# Fitting a minibinder to phloem sap 13 kDa protein 1

How can a small protein grip a surface that mixes aromatic rings, acidic side chains and exposed backbone? Covering the rings shields them from water, but burying a polar group is costly unless it finds a new partner. This site on phloem sap 13 kDa protein 1, from flowering plants, poses that problem for a 71-residue minibinder.

Target sequence: MGQLFSSPAADEGNSPVVAIHSENAWNDHWKSHKDSSKLMVIDFSASWCGPCRFIEPAFKAMAAKYTDVVFVKIDVDELSEVAQQWQVQAMPTFVLVKGGSEVGRVVGAKKDELEKKIEQLRA

Starting binder: EVLLPENNKEFYKEVEEKQKEYPAGDNEINGQITIRSKRLSDNIIEYEVKLEYEDDGYTYGYSFTVLVEEQ

Modelled complex:
């Protein structure tokens, strides 16, 4: 019973970016989030993608800032079938999902546009 | 459109090296890589790779083509 030592960082820091490495893990995350009121932001990226590297620090910072939003990263080389299901043809692509439906999409390393959409859709 | 050529390390290496050859290696602003494909024959796929970025309200970029042989 450790409620006297609860960590504020643990409560606020439950939003580090979740890297998904298998289709089963993706399916589990999808099921868990599909009926949720929380916004989920999916970063489709590739390790050889320069623009993806550029925006990565900002994406991590947003994940730490918006603790009521789930941030997910998918490597398109690792999970190409998932990327195909979402019709990703450019990297990075950020797909914003709420209630089991895509509610927005940002193509490219557009930091300000992404954060603006997150602010608008996280309600 | 055809998915990225998975397990083709030469394709990935060429795309990475092309990014280094252009000033777009400093394209920290609004950049994206777009890949489109066109089947040329039963076992040859042409990939057009575009790097685009926005600077001062203008879109800049370059593209190149990679041919991939599949089994």

Each step mutates the incumbent, the best design so far, and only an improvement is carried forward. Structures and outcomes alike are computed rather than measured, so read every binding effect as a prediction.

## 1. L3N

Binder L3 sits in a loop with no steady target contact. What does L3N do to binding strength?

Prediction: Binding is essentially unaffected, so L3 stays. The asparagine grazes target Q84 and binder Q32 gains contact with target A90, while binder E6 loses its hold on target S80. These shifts may offset each other.

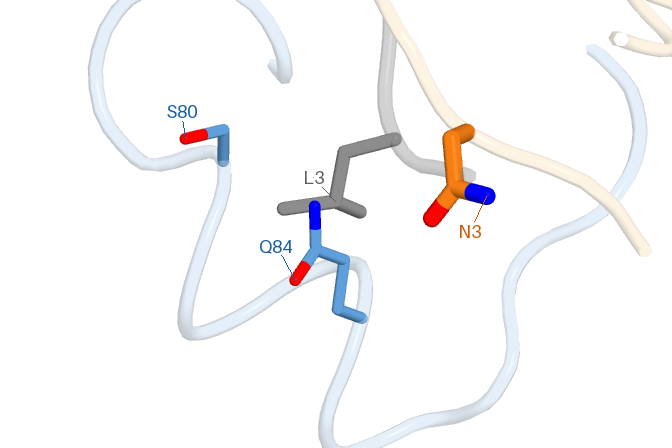
L3N with target S80 and Q84, showing the old side chain in gray, the new one in orange and target residues in blue. Each close-up shows one of several predicted models, with close polar atoms joined by dashes; some don't hold up in repeat predictions, and the text doesn't count them.

## 2. E6K+N30V

Binder loop residue E6 touches and hydrogen-bonds to target S80. N30, in the binder's first strand, shares a backbone hydrogen bond with target A109 and leans on target K110. Should E6K+N30V bind worse than the incumbent?

Prediction: No, it should bind better, and both mutations are kept. K6 only brushes target D77 and S80, while V30 rests against target A109. A positive charge may suit the acidic neighborhood of D77, but neither mutation can be credited alone.

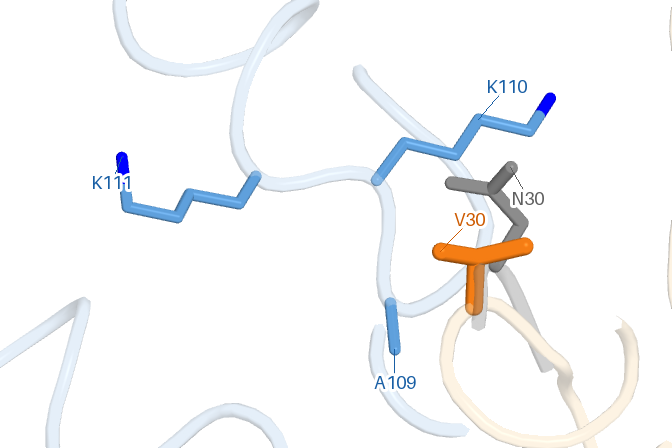
N30V with target A109, K110 and K111.

## 3. I29K

Binder loop residue I29 lies against target F54. Is I29K an upgrade?

Prediction: No, more of a sidegrade, and I29 stays. Lysine finds no steady partner. Binder L4 gains contact with target D77 as binder F11 loses target W48. The contact with F54 appears dispensable.

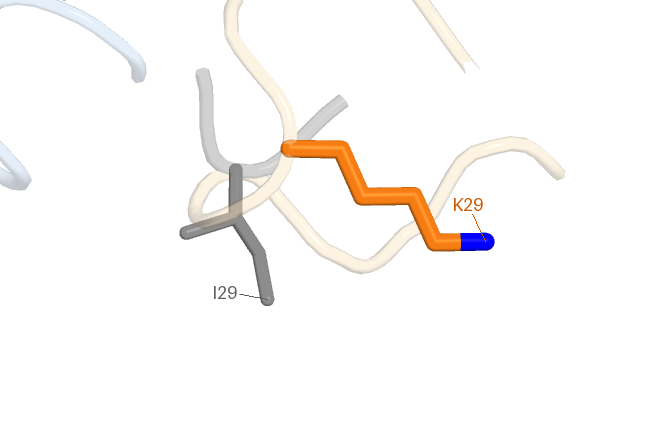
I29K, with the old binder laid onto the new pose and no target residue close enough to draw.

## 4. I29V

I29V shortens the same binder side chain, which meets target F54, by one carbon. How does binding respond?

Prediction: It stays about level, and the incumbent stands. Valine only skims F54, and binder F11 again loses target W48. Close packing at position 29 seems to contribute little.

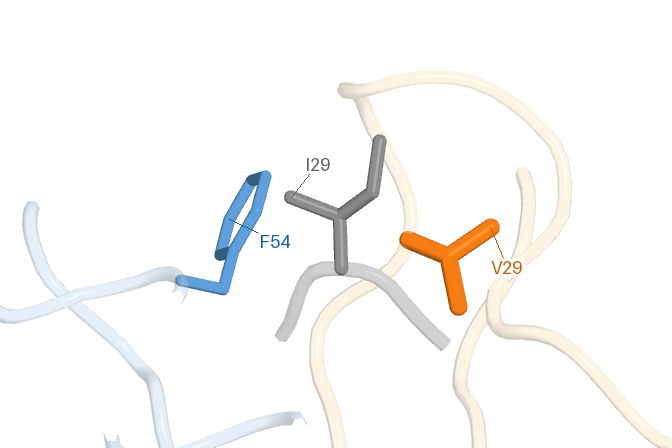
I29V with target F54.

## 5. Q19S+I33F

Binder helix residue Q19 hydrogen-bonds to the backbone of target W48 and G50. Binder I33, in the first strand, nestles against target W48, C49 and P51 and pairs its backbone with target M91. Should Q19S+I33F bind worse than the incumbent?

Prediction: Yes, worse, and the pair is dropped. No reliable bound arrangement emerges. Serine may be too short to reach the target backbone, or phenylalanine too bulky to fit, but the effects cannot be separated.

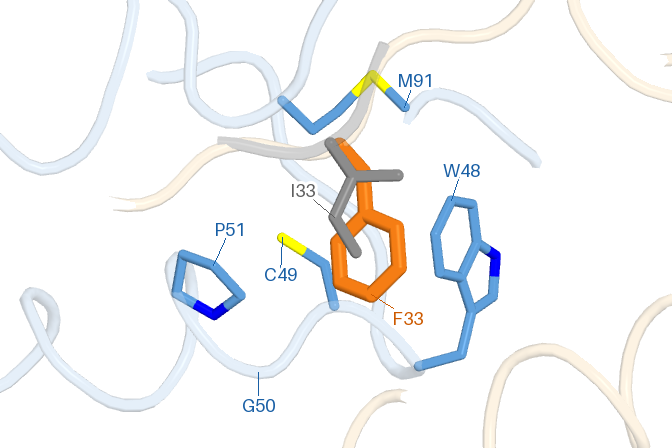
I33F with target W48, C49, G50, P51 and M91.

## 6. I29E

I29E puts a negative charge where the binder's loop isoleucine touches target F54. Is it an upgrade?

Prediction: No, a sidegrade, so it is set aside. Glutamate lightly touches target F54 and A109, and binder F11 slips off target W48. Tolerance of either charge suggests a position at the water-exposed rim.

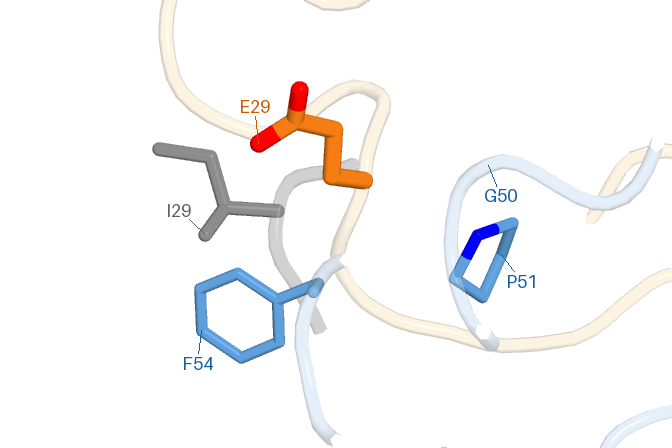
I29E with target G50, P51 and F54, the old binder laid onto the new pose.

## 7. V30A

Binder V30, in the first strand, rests on target A109. What is the impact of trimming it with V30A?

Prediction: Binding strength hardly changes, and V30 stays. Alanine scarcely reaches A109, which suggests that valine's extra bulk matters little here.

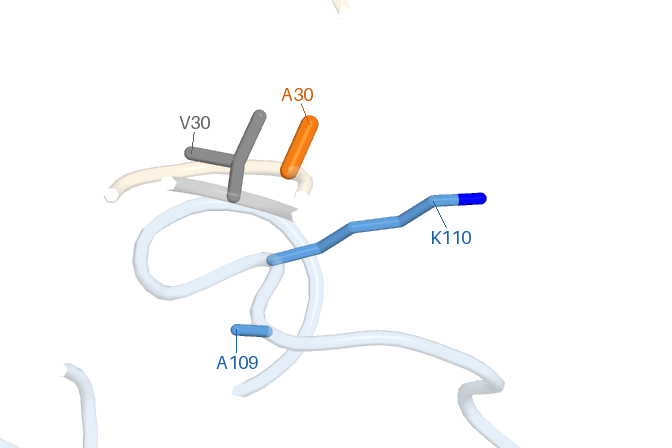
V30A with target A109 and K110.

## 8. G31R

Binder strand residue G31 makes a backbone-to-backbone hydrogen bond with target A109. Should we expect G31R to bind worse?

Prediction: No, about the same, and G31 stays. Arginine preserves that bond and adds one from its side chain to the A109 backbone, while binder V30 meets target P51. The cost of immobilizing a long side chain may cancel these gains.

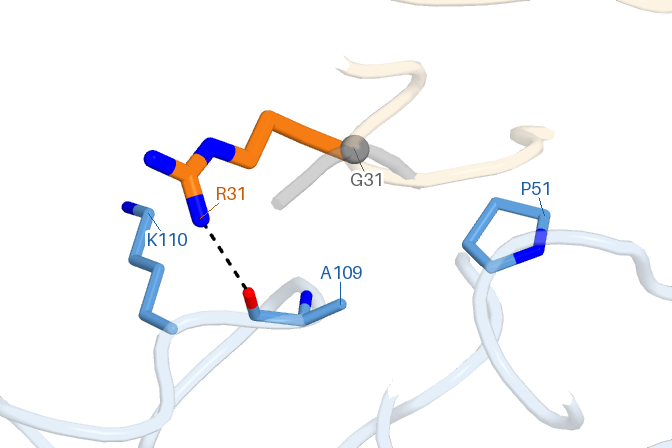
G31R with target P51, A109 and K110.

## 9. Q19H+G31S

Binder Q19 reaches from the helix to the backbone of target W48 and G50, while binder G31 pairs with target A109. Is Q19H+G31S an upgrade?

Prediction: No, a downgrade, and neither is kept. The binder's placement is too uncertain to read contacts. Since position 31 tolerates arginine, suspicion falls on losing glutamine's hydrogen bonds, although Q19H is not tested alone.

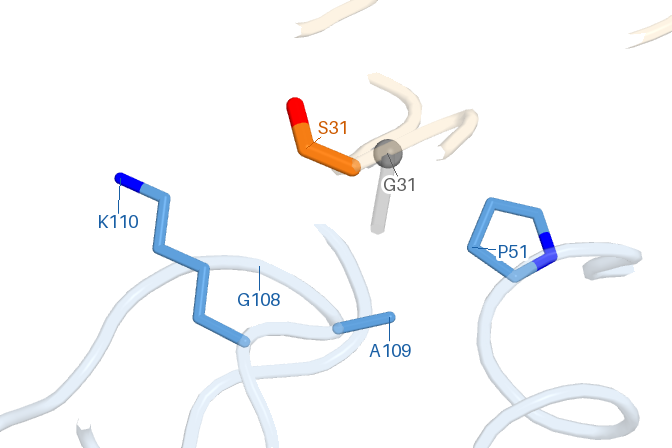
G31S with target P51, G108, A109 and K110.

## 10. I29Y

I29Y places an aromatic ring where the binder's loop isoleucine meets target F54. What happens to binding strength?

Prediction: It is largely unaffected, so the incumbent remains. Tyrosine spreads across target G50, P51 and F54. Covering more of this patch apparently earns little.

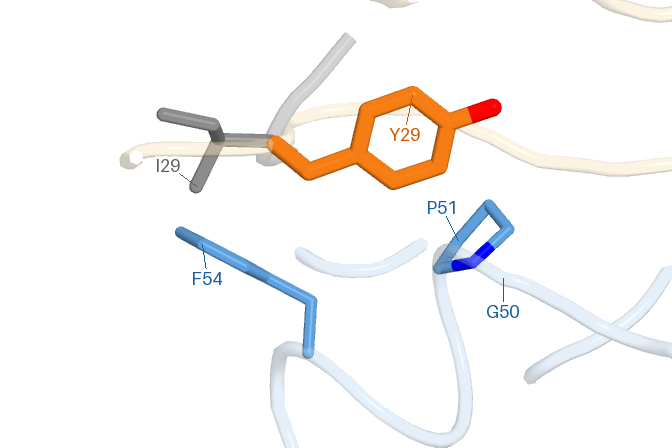
I29Y with target G50, P51 and F54.

## 11. Y12R

Binder helix residue Y12 lies against target W48 and D77 and hydrogen-bonds to the latter. Should Y12R bind worse than the incumbent?

Prediction: No, it should bind better, and it is carried forward. Arginine still touches W48 and forms a salt bridge with D77. It probably suits both neighbors, offering a long side chain to the ring and a positive tip to the acid.

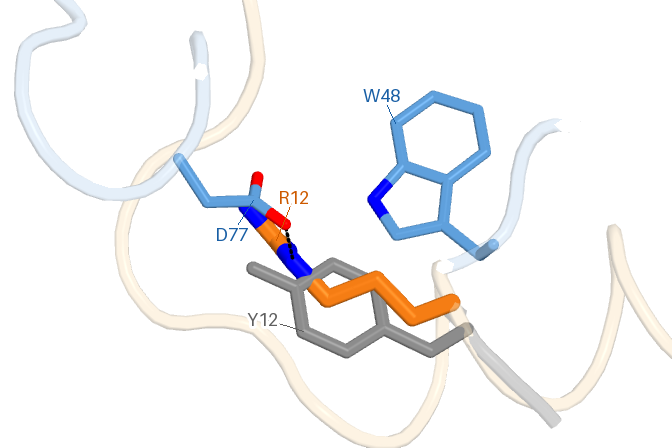
Y12R with target W48 and D77.

## 12. S37G

Binder S37, in the first strand, has no lasting contact with the target. Is S37G an upgrade?

Prediction: Yes, an upgrade, and the new incumbent. Glycine has no steady contact either, but binder V2 now settles against target Q84 and Q87, and binder L4 against target A83. The benefit looks indirect: extra room or flexibility may let the binder's N-terminal loop approach the target.

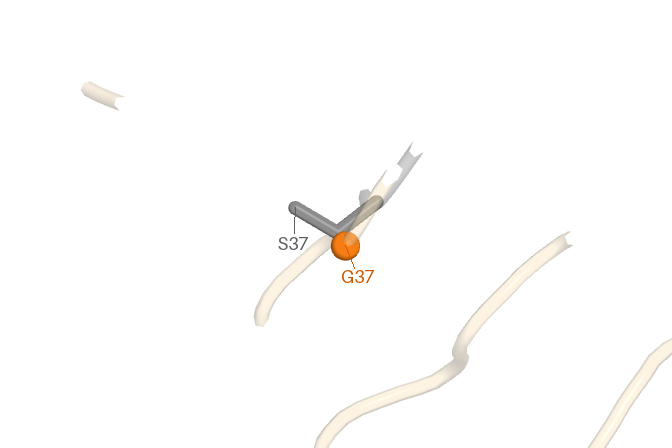
S37G, with no target residue close enough to draw.

## 13. R36Y

Binder strand residue R36 only grazes target Q89. How does R36Y affect binding?

Prediction: Binding is about the same, and R36 stays. Tyrosine also just grazes Q89, suggesting a peripheral position. Binder T34 gains contact with target Q89 and A90 without evident benefit.

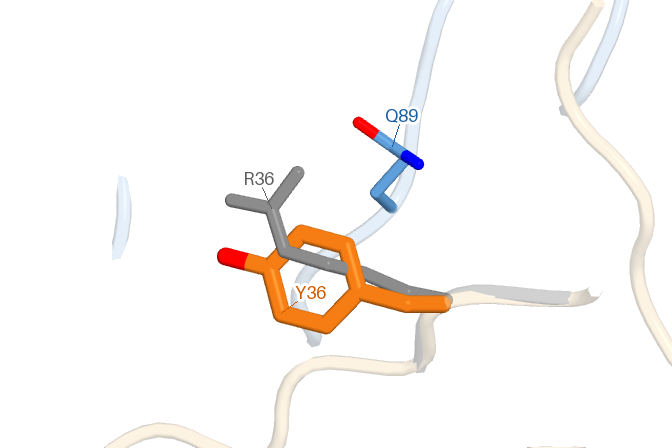
R36Y with target Q89.

## 14. N27D

Binder loop residue N27 has no regular partner on the target. Would N27D bind worse than the incumbent?

Prediction: No, much the same, and N27 stays. Aspartate finds no partner either, so its charge probably remains in water.

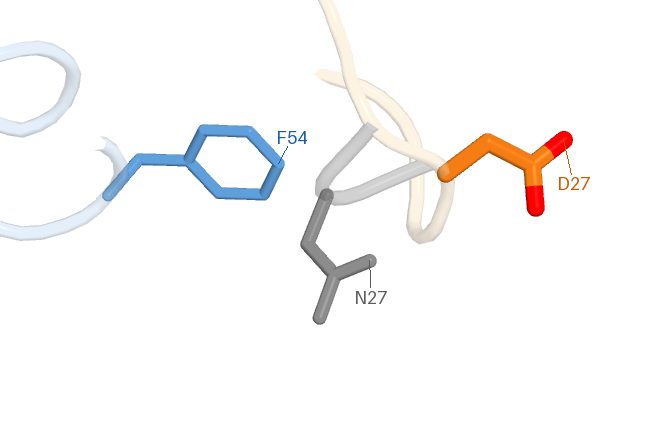
N27D with target F54.

## 15. Q32R

Binder Q32, in the first strand, brushes target P51, A90, M91, V107 and G108. Is Q32R an upgrade?

Prediction: No, more of a sidegrade, and it is not kept. Arginine leans on target V107, perhaps an even trade of scattered light contacts for a firmer local one.

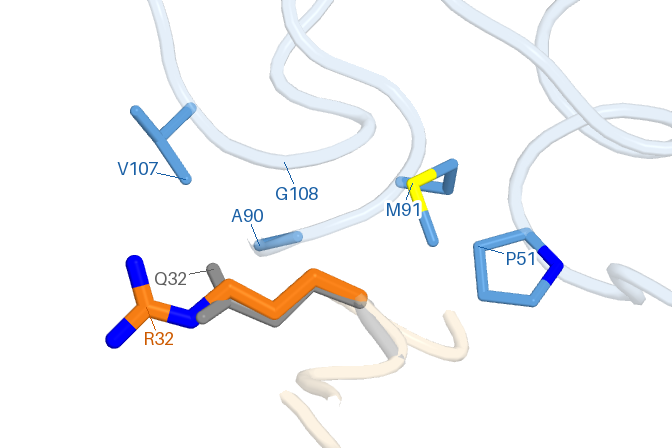
Q32R with target P51, A90, M91, V107 and G108.

## 16. V2S

V2, in the binder's N-terminal loop, fits against target Q84, Q87 and Q89, and its backbone hydrogen-bonds to Q84. What does V2S do to binding strength?

Prediction: It decreases sharply, so V2 stays. Serine retains only a faint touch on Q84, and binder L4 shifts from target A83 and Q84 to target V76. Valine likely anchors the loop against the glutamines, whose carbon stems offer nonpolar surface despite their polar tips.

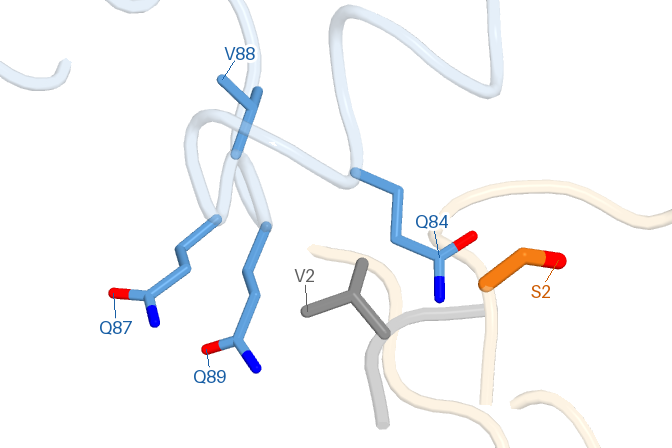
V2S with target Q84, Q87, V88 and Q89.

## 17. E28L

Binder loop residue E28 touches target F54 in the starting design but has no steady contact in the incumbent. Should E28L bind worse?

Prediction: No, about as well, and E28 stays. Leucine does reach F54, but covering that ring again seems to bring little reward.

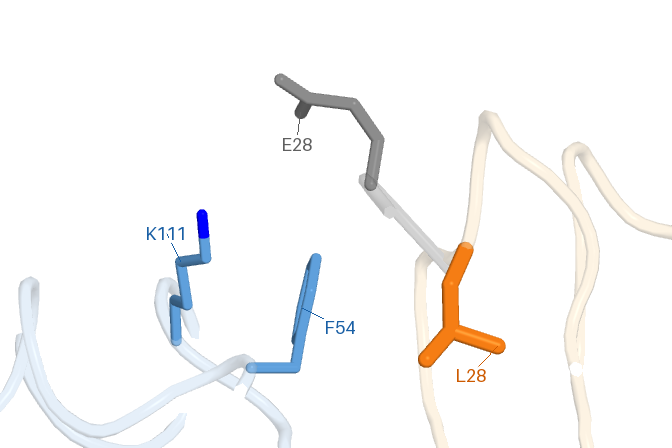
E28L with target F54 and K111.

## 18. I29F

In the incumbent, binder loop residue I29 only skims target F54. Is I29F an upgrade?

Prediction: No, a sidegrade, and I29 stays. Phenylalanine lies against target P51 and F54. Aromatic, charged and smaller replacements all fare alike, suggesting that this position carries little of the interface.

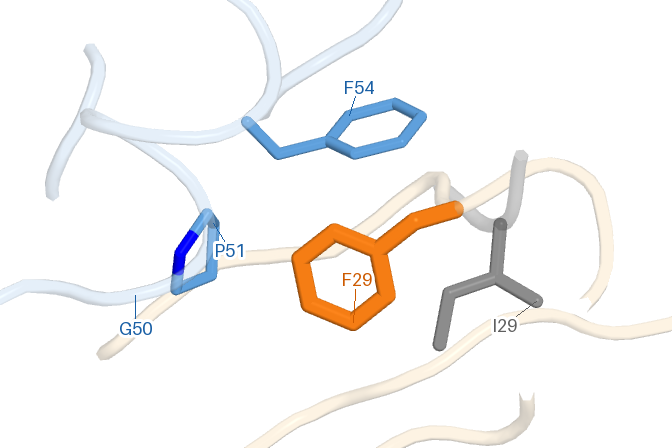
I29F with target G50, P51 and F54.

## 19. I33R

Binder strand residue I33 sits against target W48, C49 and P51, its backbone bonded to that of target M91. What is the impact of I33R?

Prediction: Binding strength falls steeply, and I33 stays. With no trustworthy bound arrangement, the new contacts are unknown. A likely cause is forcing a long, charged side chain into a snug nonpolar patch.

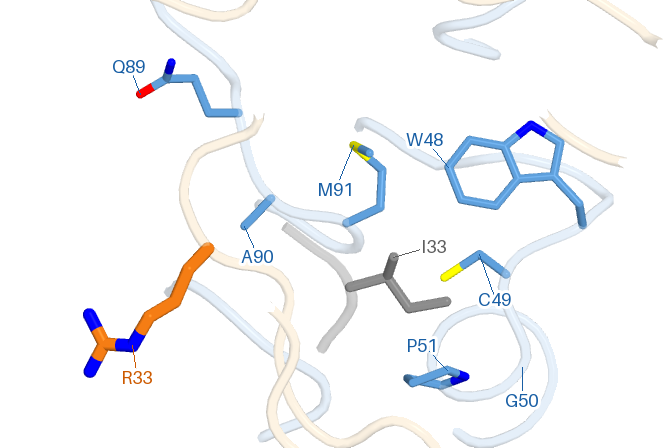
I33R laid onto the earlier design's pose, with target residues including W48, C49, P51 and M91.

## What this target wants from a binder

The best design carries E6K+Y12R+N30V+S37G. It is predicted to bind far better than the start, with a confidently modeled interface.

Final binder: EVLLPKNNKEFRKEVEEKQKEYPAGDNEIVGQITIRGKRLSDNIIEYEVKLEYEDDGYTYGYSFTVLVEEQ

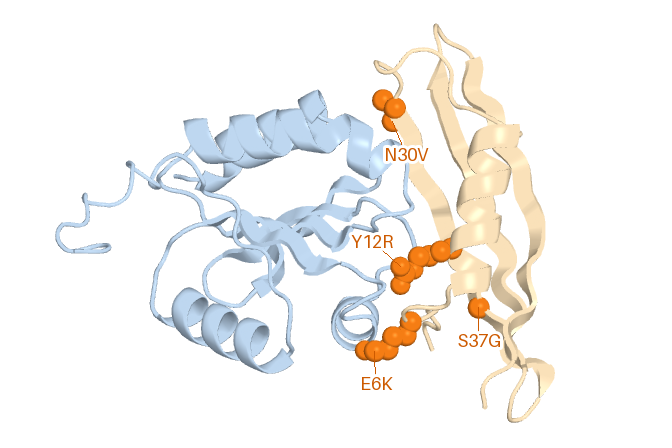
The whole final complex, with the target pale blue, the binder pale orange and side chains that differ from the start as orange spheres.

The predictions favor surrounding target W48, here with binder F11, R12, V15, E16, I33 and I35. They also favor backbone pairing, with binder G31, I33 and I35 bonded to target A109, M91 and Q89, respectively. Branched nonpolar side chains suit binder positions 2 and 33, and glycine at 37 appears to help V2 and L4 settle. Glutamine is the prudent choice at binder position 19, though its replacements fare worse only in the company of other mutations.

Positive charge near the target's acidic residues also looks favorable. Arginine at binder position 12 helps on its own, although its salt bridge to target D77 is not a steady feature of the final model. In that model, binder K6 forms a salt bridge with target E81 and hydrogen-bonds to the backbone of target E78, but its individual contribution is untested.

The mutations tried at binder positions 3, 27 to 29, 32 and 36 make little predicted difference, even when they add contact with target F54. What the predictions most clearly advise against is a small polar residue such as serine at binder position 2, or a long charged one such as arginine at 33.